# A nanobody against ferrous iron transport protein A

The starting design was a nanobody modelled against ferrous iron transport protein A from Bacillota. Its CDR3 ran alongside a target strand and reached the neighbouring helices, while CDR1, CDR2 and part of the framework cradled a target loop.

Target sequence: MTLDLIKRGQCFKINRIDNETVRSQAIRFGIAEGEWLTCEEVVPAGPIVIRKNRQQIAMGRQLAKEISISLN

Starting nanobody: DVQLVESGGGLVQAGGSLRLSCAASGFTFSSYSMYWGRQAPGKGREWVSGIESGDGSTAYASSVKGRFTISRDNAKNTLYLQMNNLKPEDTALYYCVKGSDNGNIIVSRIKGLFYWGQGTQVTVSS

Computed backbone of the complex, before any changes:
Amino acid sequence: MTLDLIKRGQCFKINRIDNETVRSQAIRFGIAEGEWLTCEEVVPAGPIVIRKNRQQIAMGRQLAKEISISLN
Amino acid sequence: DVQLVESGGGLVQAGGSLRLSCAASGFTFSSYSMYWGRQAPGKGREWVSGIESGDGSTAYASSVKGRFTISRDNAKNTLYLQMNNLKPEDTALYYCVKGSDNGNIIVSRIKGLFYWGQGTQVTVSS
């Protein structure tokens, strides 16, 4: 499934990011293939907020659609 | 200066309807996704609904889906929330919220992504 389908509170693993530009941007925030993360908030028709350690990272839905994930 | 002025709140009986309006100014309204948020007494803020700037796609929190309808009129710089079949648990201060200008962002600073209005009170009596 893709990250844009995630629900608040779900823990997920990044399987793959095929788009090189998206992958490069995500790596800057420590979001890389094989990482386990938690969805903190889903803004309806808006960004996905994920938690990494003690930081919140907001990701727009267009980027989230290009990120393959697995649920815990 | 970004301004968001909510109106249309009030006291309504359970099962009733209200239509909220948000007059927006100080930015190119059509370029931004817009949202409704709410805060019930003694609770944190929660997202209610959103509408995208591009194709106008809408989404809703599960608690309001099928009862509330978000819409926008870009010619009038106005955001709307039609609330039907209202319940006492819908009692809250309702906020108009301005979002960002695209869905291709990734940022670690959430604070600046959203601008919240002053809110309009909705009270649903049983």

All structures and binding effects described here came from prediction, not from laboratory measurement. Numbering is sequential along each chain rather than by an antibody scheme, and residues belong to the binder unless attributed to the target.

In CDR3, the backbones of G103, I105 and V107 hydrogen-bonded to those of target Q62, G60 and A58, respectively, and I106 sat among target F29, I57, M59 and L63. Y35, W47, E52, A59 and F114 surrounded the target stretch from E41 to P47. Each trial altered the incumbent, the best design up to that point.

## CDR3 and the cradle around the target loop

Trial 1 made I105V+F114L. I105 bonded through its backbone to target G60, and F114 rested on target V43 and P47. Predicted affinity fell relative to the incumbent. V105 kept the bond, but L114 found no lasting contact, and I106 traded target I57 for Q25. Leucine may have lacked the ring's reach, although neither substitution was tested alone.

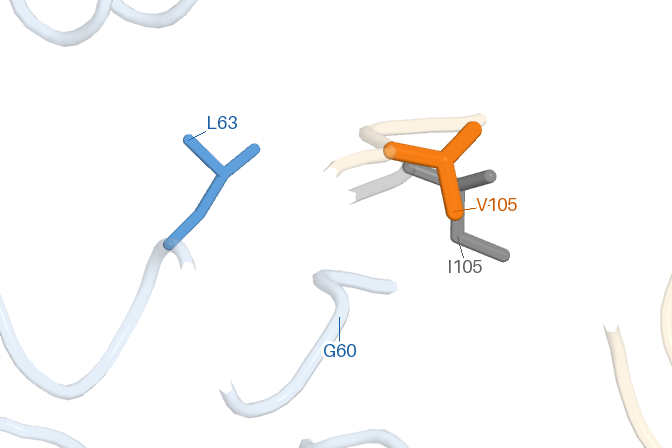
I105V near target G60 and L63, with the old side chain gray, the new one orange and target residues blue. Dashes in these pictures mark polar contacts in a single prediction; only those that persist from model to model count as bonds in the text.

Trial 2 made N104D, where the asparagine lay against target Q62. Modelled engagement was comparable to the incumbent's. D104 only grazed target Q25, Q62 and L63, while I106 gained contact with target Q25. The amide's contact seemed dispensable, and the starting design stayed.

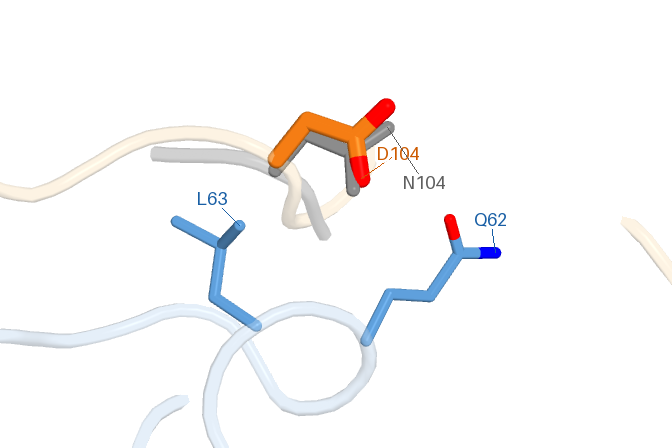
N104D beside target Q62 and L63.

Trial 3 combined G50E+T58N+G103A. G50 skimmed target P44 and A45, T58 skimmed target A45, and G103 bonded to the target Q62 backbone. The variant was predicted to bind far worse. It had no reliable placement, so contacts could not explain the loss, though a glutamate in place of glycine may have crowded the nonpolar target loop.

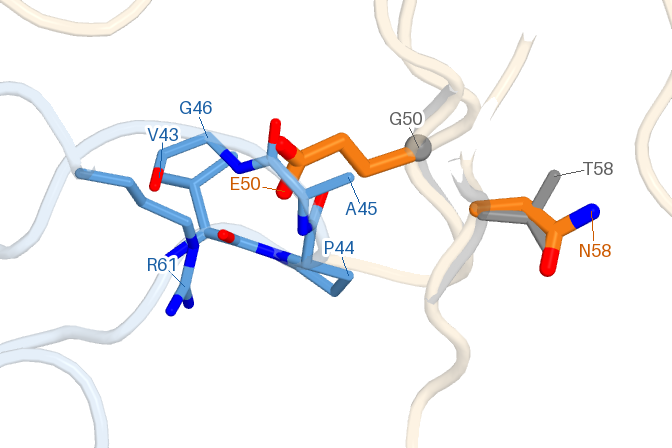
G50E+T58N laid onto the earlier pose, with target V43 to G46 and R61.

Trial 4 introduced A59N+I105D+V107P. A59 touched target P44 and A45, while I105 and V107 paired with the backbone of target G60 and A58. Computed binding was greatly weakened, and the docking was uncertain. Proline has no backbone amide hydrogen and could have disrupted the pairing, but the other substitutions may have shared the blame.

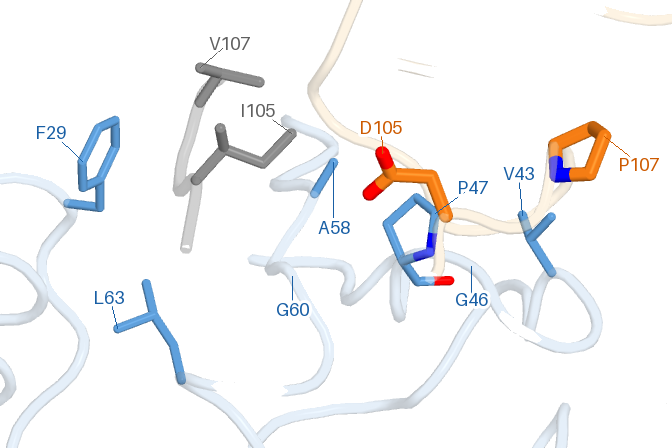
V107P+I105D laid onto the earlier pose, near target P47, A58, G60 and L63.

Trial 5 made T58D+F114Y, altering a marginal neighbour of target A45 and the ring on target V43 and P47. The binder was then expected to bind more weakly. No dependable pose emerged. Both substitutions brought polar groups toward nonpolar surface, a possible but unconfirmed cause.

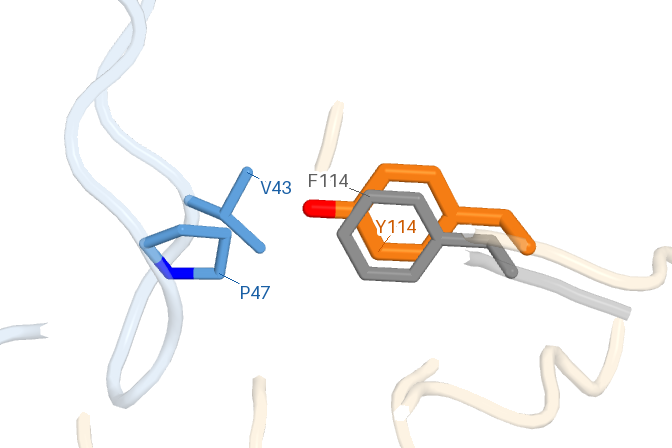
F114Y with target V43 and P47.

Trial 6 combined G103L+N104F+I110L. G103 and N104 both met target Q62, and I110 covered target V49, Q56 and A58. The variant underperformed the incumbent in the prediction. F104 settled among target Q25, A26, F29, I57 and M59, and I106 lost target M59 and L63. The backbone bonds at 103 and 105 disappeared, and L110 disengaged as L113 reached target A58. The new ring apparently competed for the hydrophobic pocket, pulling CDR3 out of alignment.

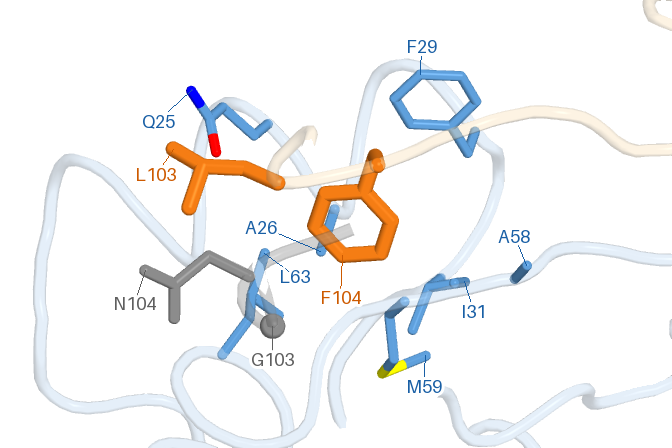
N104F+G103L, with the old binder laid onto the new pose, near target Q25, A26, F29 and M59.

Trial 7 made S100I+I110D. S100 had no persistent target contact, whereas I110 lay over target V49, Q56 and A58. Predicted affinity fell, and the binder's position became uncertain. Burying aspartate on this largely nonpolar patch would plausibly cost more in lost hydration than it returned.

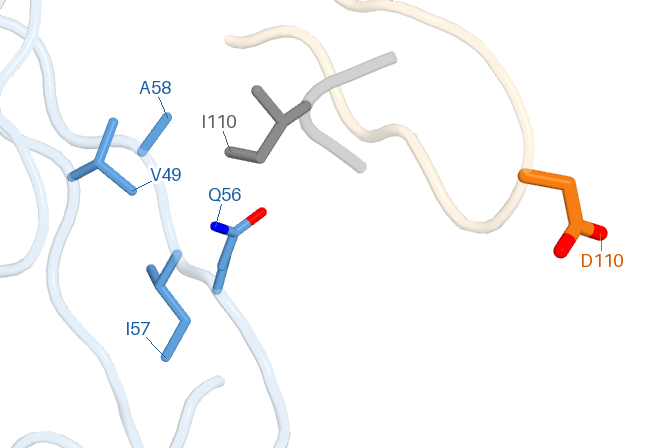
I110D laid onto the earlier pose, with target V49, Q56, I57 and A58.

Trial 8 combined Y35F+S108D+F114H. Y35 touched target V43 and G46, S108 touched target F29, and F114 touched target V43 and P47. Modelled engagement was sharply reduced, with no trustworthy pose to interpret. Aspartate and histidine may have suited their hydrophobic neighbours poorly, and the lost tyrosine hydroxyl could also have mattered.

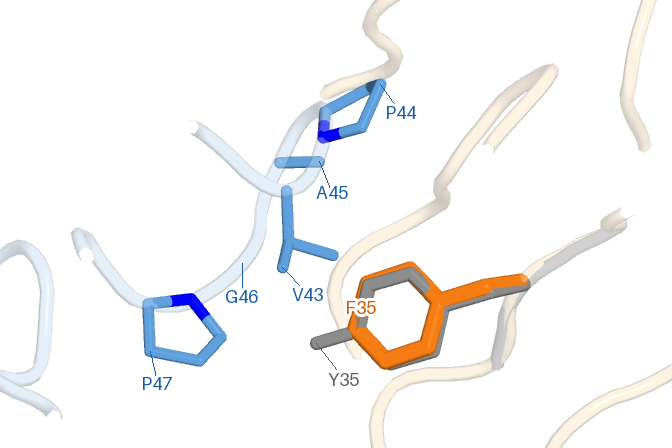
Y35F laid onto the earlier pose, with target V43 to P47.

## CDR2 and its neighbours near target R61

Trial 9 made S57F, at a serine that only brushed target A45. This variant was predicted to bind better and became the incumbent. F57 lay against target A45 and R61, and E52 gained a salt bridge to that arginine. An aromatic face is a good partner for arginine, and here it probably helped position the side chain for the glutamate.

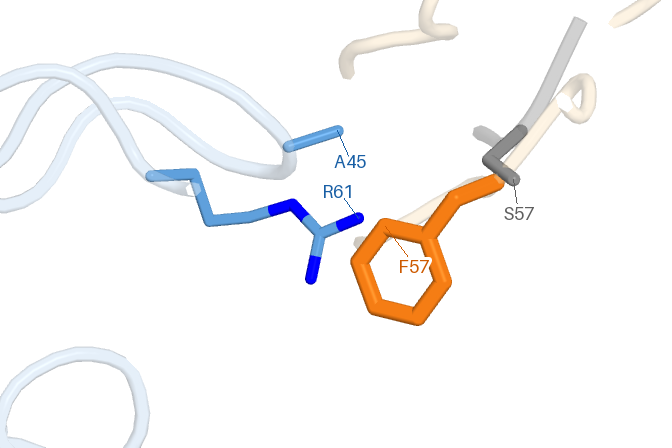
S57F with target A45 and R61.

Trial 10 introduced G103S+F114Y. G103 now bonded to the backbone of target Q62 and L63, and F114 still rested on target V43 and P47. Computed binding was weakened. S103 bonded to the target R61 backbone instead, Y114 retained only target P47, and I110 lost target V49. A new hydrogen bond from W47 to target E41 and contact between I106 and target A26 evidently did not compensate. Both trials containing F114Y had lost ground, which cast suspicion on the tyrosine without isolating it.

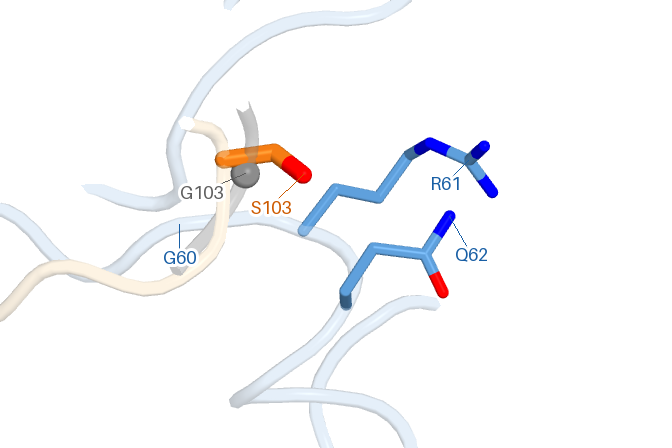
G103S with target G60, R61 and Q62.

## The target strand and the pocket beside F29

Trial 11 made F57I+V107I, replacing the ring on target A45 and R61 and the residue paired with target A58. The binder was expected to bind about as strongly as before, and the incumbent stayed. I57 of the binder scarcely reached target A45, and CDR3 slid by one residue. I107 entered the pocket beside target F29, while I106, S108 and I110 paired with target G60, A58 and Q56, and G103 lost its bonds. Gains and losses seemingly cancelled, with a different residue filling the same pocket.

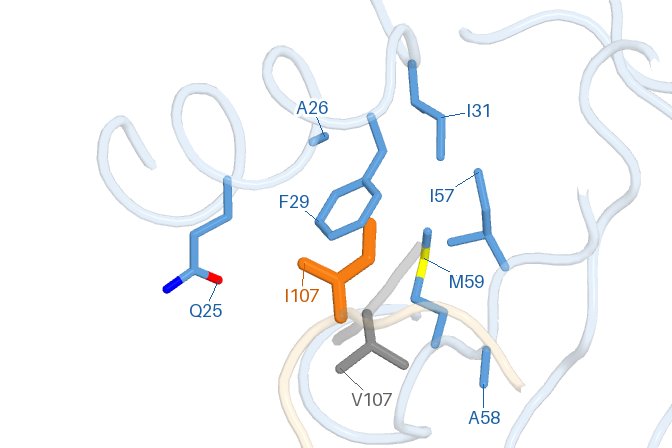
V107I, with the old binder laid onto the new pose, near target Q25, F29, I57 and M59.

Trial 12 combined I105R+V107Y+R109Y. I105 and V107 paired with target G60 and A58, while R109 had no stable contact. The variant far outperformed the incumbent in the prediction and replaced it. Both pairings survived, and Y107 also leaned on target A58. Y109 covered target V49, Q56 and A58 and added a backbone bond to target Q56, as I110 gave up target V49 and Q56 and S108 loosened from target F29. E52 gained a hydrogen bond to target Q62, and the backbones of N104 and I106 bonded to target Q25. Longer strand pairing beneath aromatic side chains likely helped, though the credit belonged to the set.

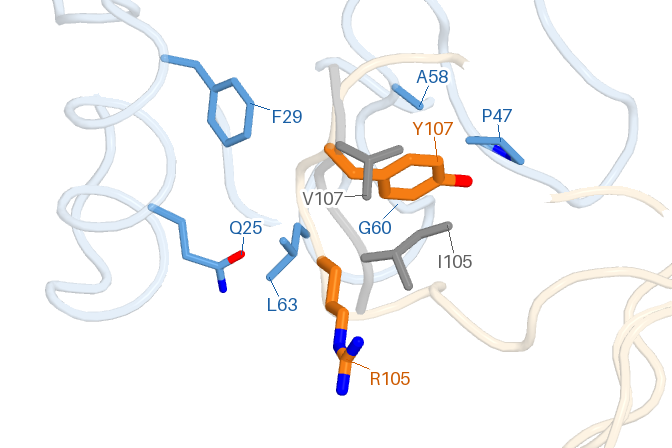
V107Y+I105R near target P47, A58, G60 and L63.

Trial 13 made F57S+G103S+I106L. F57 touched target A45 and R61, G103 bonded to target Q62, and I106 filled the pocket of target Q25, A26, F29, M59 and L63. Predicted affinity fell steeply. L106 kept the pocket contacts and added target I57, but S57 and S103 made only glancing contact. E52 lost its links to target R61 and Q62, and N104 its bond to target Q25. Removal of the ring was a plausible contributor, since the salt bridge had arrived with it.

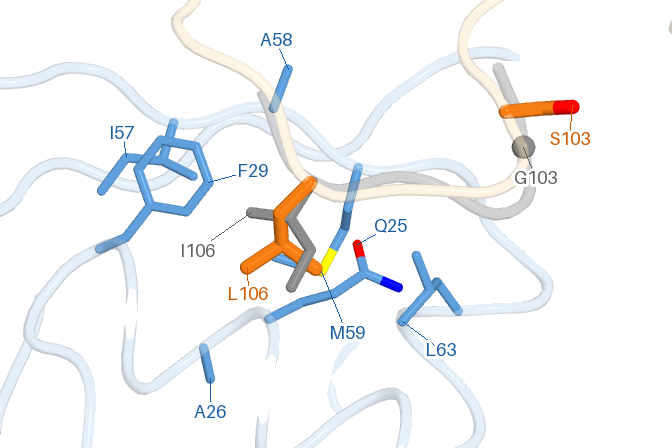
I106L+G103S near target Q25, A26, F29, M59 and L63.

## The CDR3 turn and the surrounding surface

Trial 14 made N102T, at an asparagine that merely grazed target G60. Modelled engagement was greatly reduced. T102 made no lasting contact, and E52 lost its hydrogen bond to target Q62. These changes hardly explained so large a drop. Asparagine readily adopts turn conformations that branched threonine resists, so it may have been shaping CDR3.

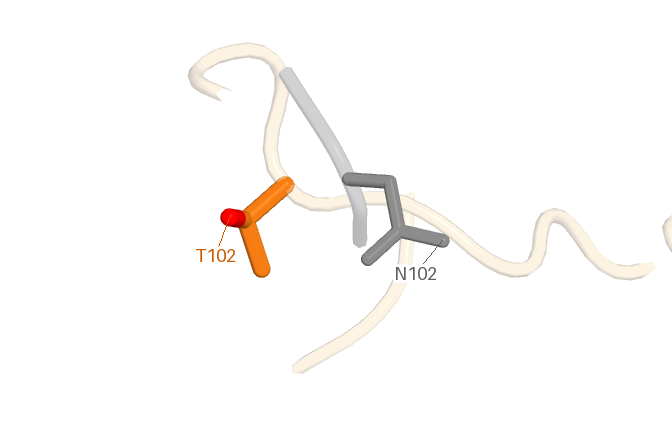
N102T, with no target residue close enough to be drawn.

Trial 15 made G103S+S108P. G103 bonded to the target Q62 backbone, and S108 lightly touched target F29 and Q56. The variant was predicted to bind better and became the incumbent. S103 bonded to the backbone of target R61, Q62 and L63, and P108 rested on target F29. D55 gained a salt bridge to target R61, and Y109 reached target I57. Proline probably stiffened the loop while offering nonpolar surface. G103S had also appeared in two weaker variants, so any benefit from it seemed to depend on context.

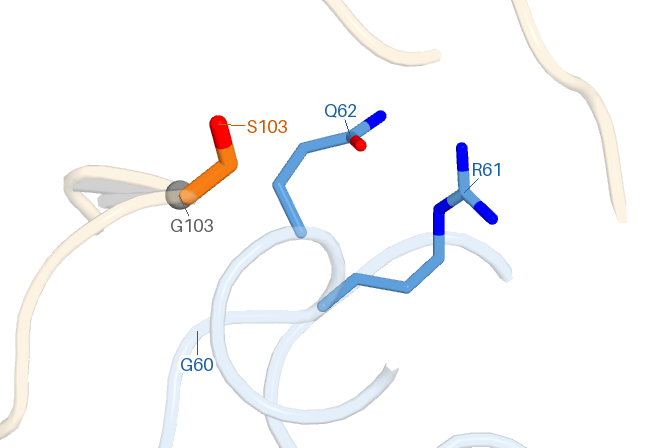
G103S beside target G60, R61 and Q62.

Trial 16 introduced I51F, at a residue only marginally near target A45. Computed binding was essentially unchanged, and the incumbent stayed. F51 was just as peripheral, suggesting that the added bulk did not face the target.

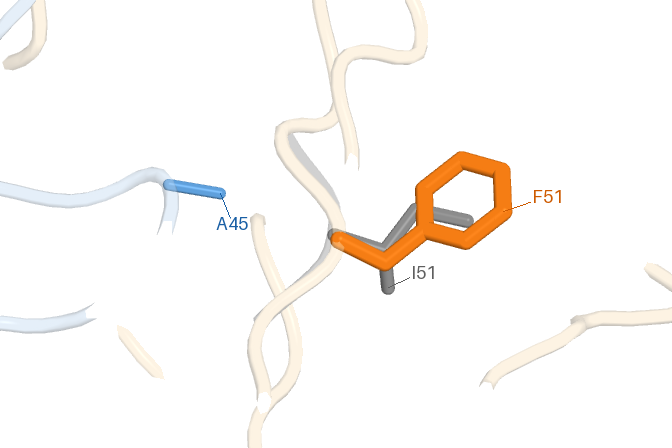
I51F with target A45.

Trial 17 made S103P+I106F. S103 bonded to the backbone of target R61 to L63, and I106 occupied the pocket beside target F29. The binder was then expected to bind more weakly. F106 reached further, to target V22, I31, I57 and I67, but P103 lost contact, E52 lost its hydrogen bond to target Q62, and D55 its salt bridge to target R61. Extra pocket contact apparently failed to offset the disrupted polar network, leaving the merit of phenylalanine alone unknown.

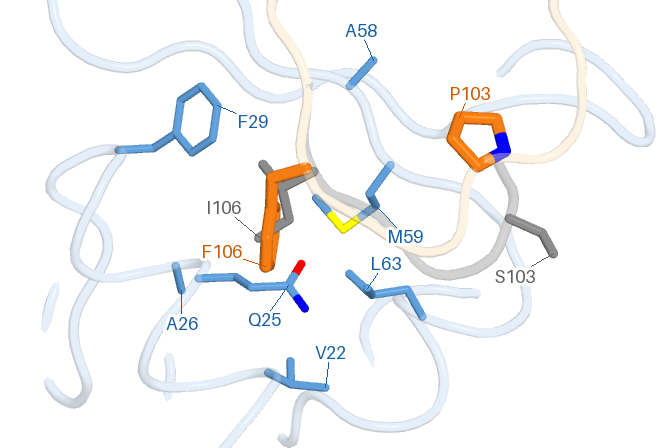
I106F+S103P near target V22, Q25, F29, M59 and L63.

## What the target wants from a binder

The best design came from trial 15 and carried S57F+G103S+I105R+V107Y+S108P+R109Y. It had a confidently modelled interface and was predicted to bind far better than the start.

Final nanobody: DVQLVESGGGLVQAGGSLRLSCAASGFTFSSYSMYWGRQAPGKGREWVSGIESGDGFTAYASSVKGRFTISRDNAKNTLYLQMNNLKPEDTALYYCVKGSDNSNRIYPYIKGLFYWGQGTQVTVSS

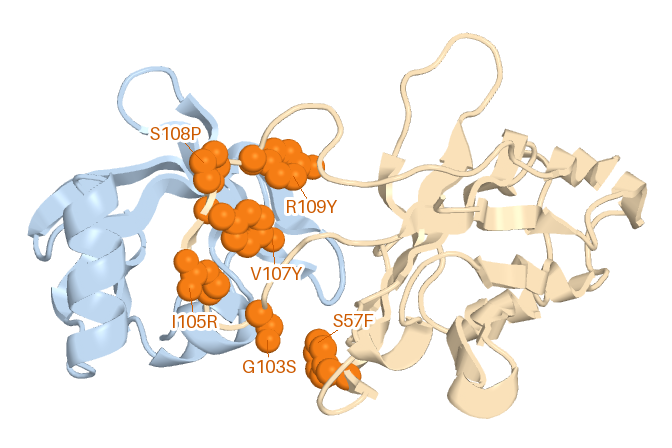
The final complex, with the target pale blue, the binder pale orange and side chains that differ from the start as orange spheres.

The predictions favored a CDR3 whose backbone at 105, 107 and 109 paired with target G60, A58 and Q56. The preferred combination put arginine at 105 and tyrosines at 107 and 109, with isoleucine at 106 in the hydrophobic pocket and proline at 108 against target F29. Ahead of this strand, they favored asparagine at 102 and a small residue at 103 that could bond to the helix beginning at target R61.

That arginine was best served by an aromatic ring at 57 together with acidic E52 and D55. The target stretch from E41 to P47 remained cradled by aromatic Y35, W47 and F114 and small A59.

The predictions argued against threonine at 102. More tentatively, because these came in combinations, they disfavored proline at 103 or 107, a competing ring at 104, replacement of F114, and acidic side chains against the target's nonpolar patches.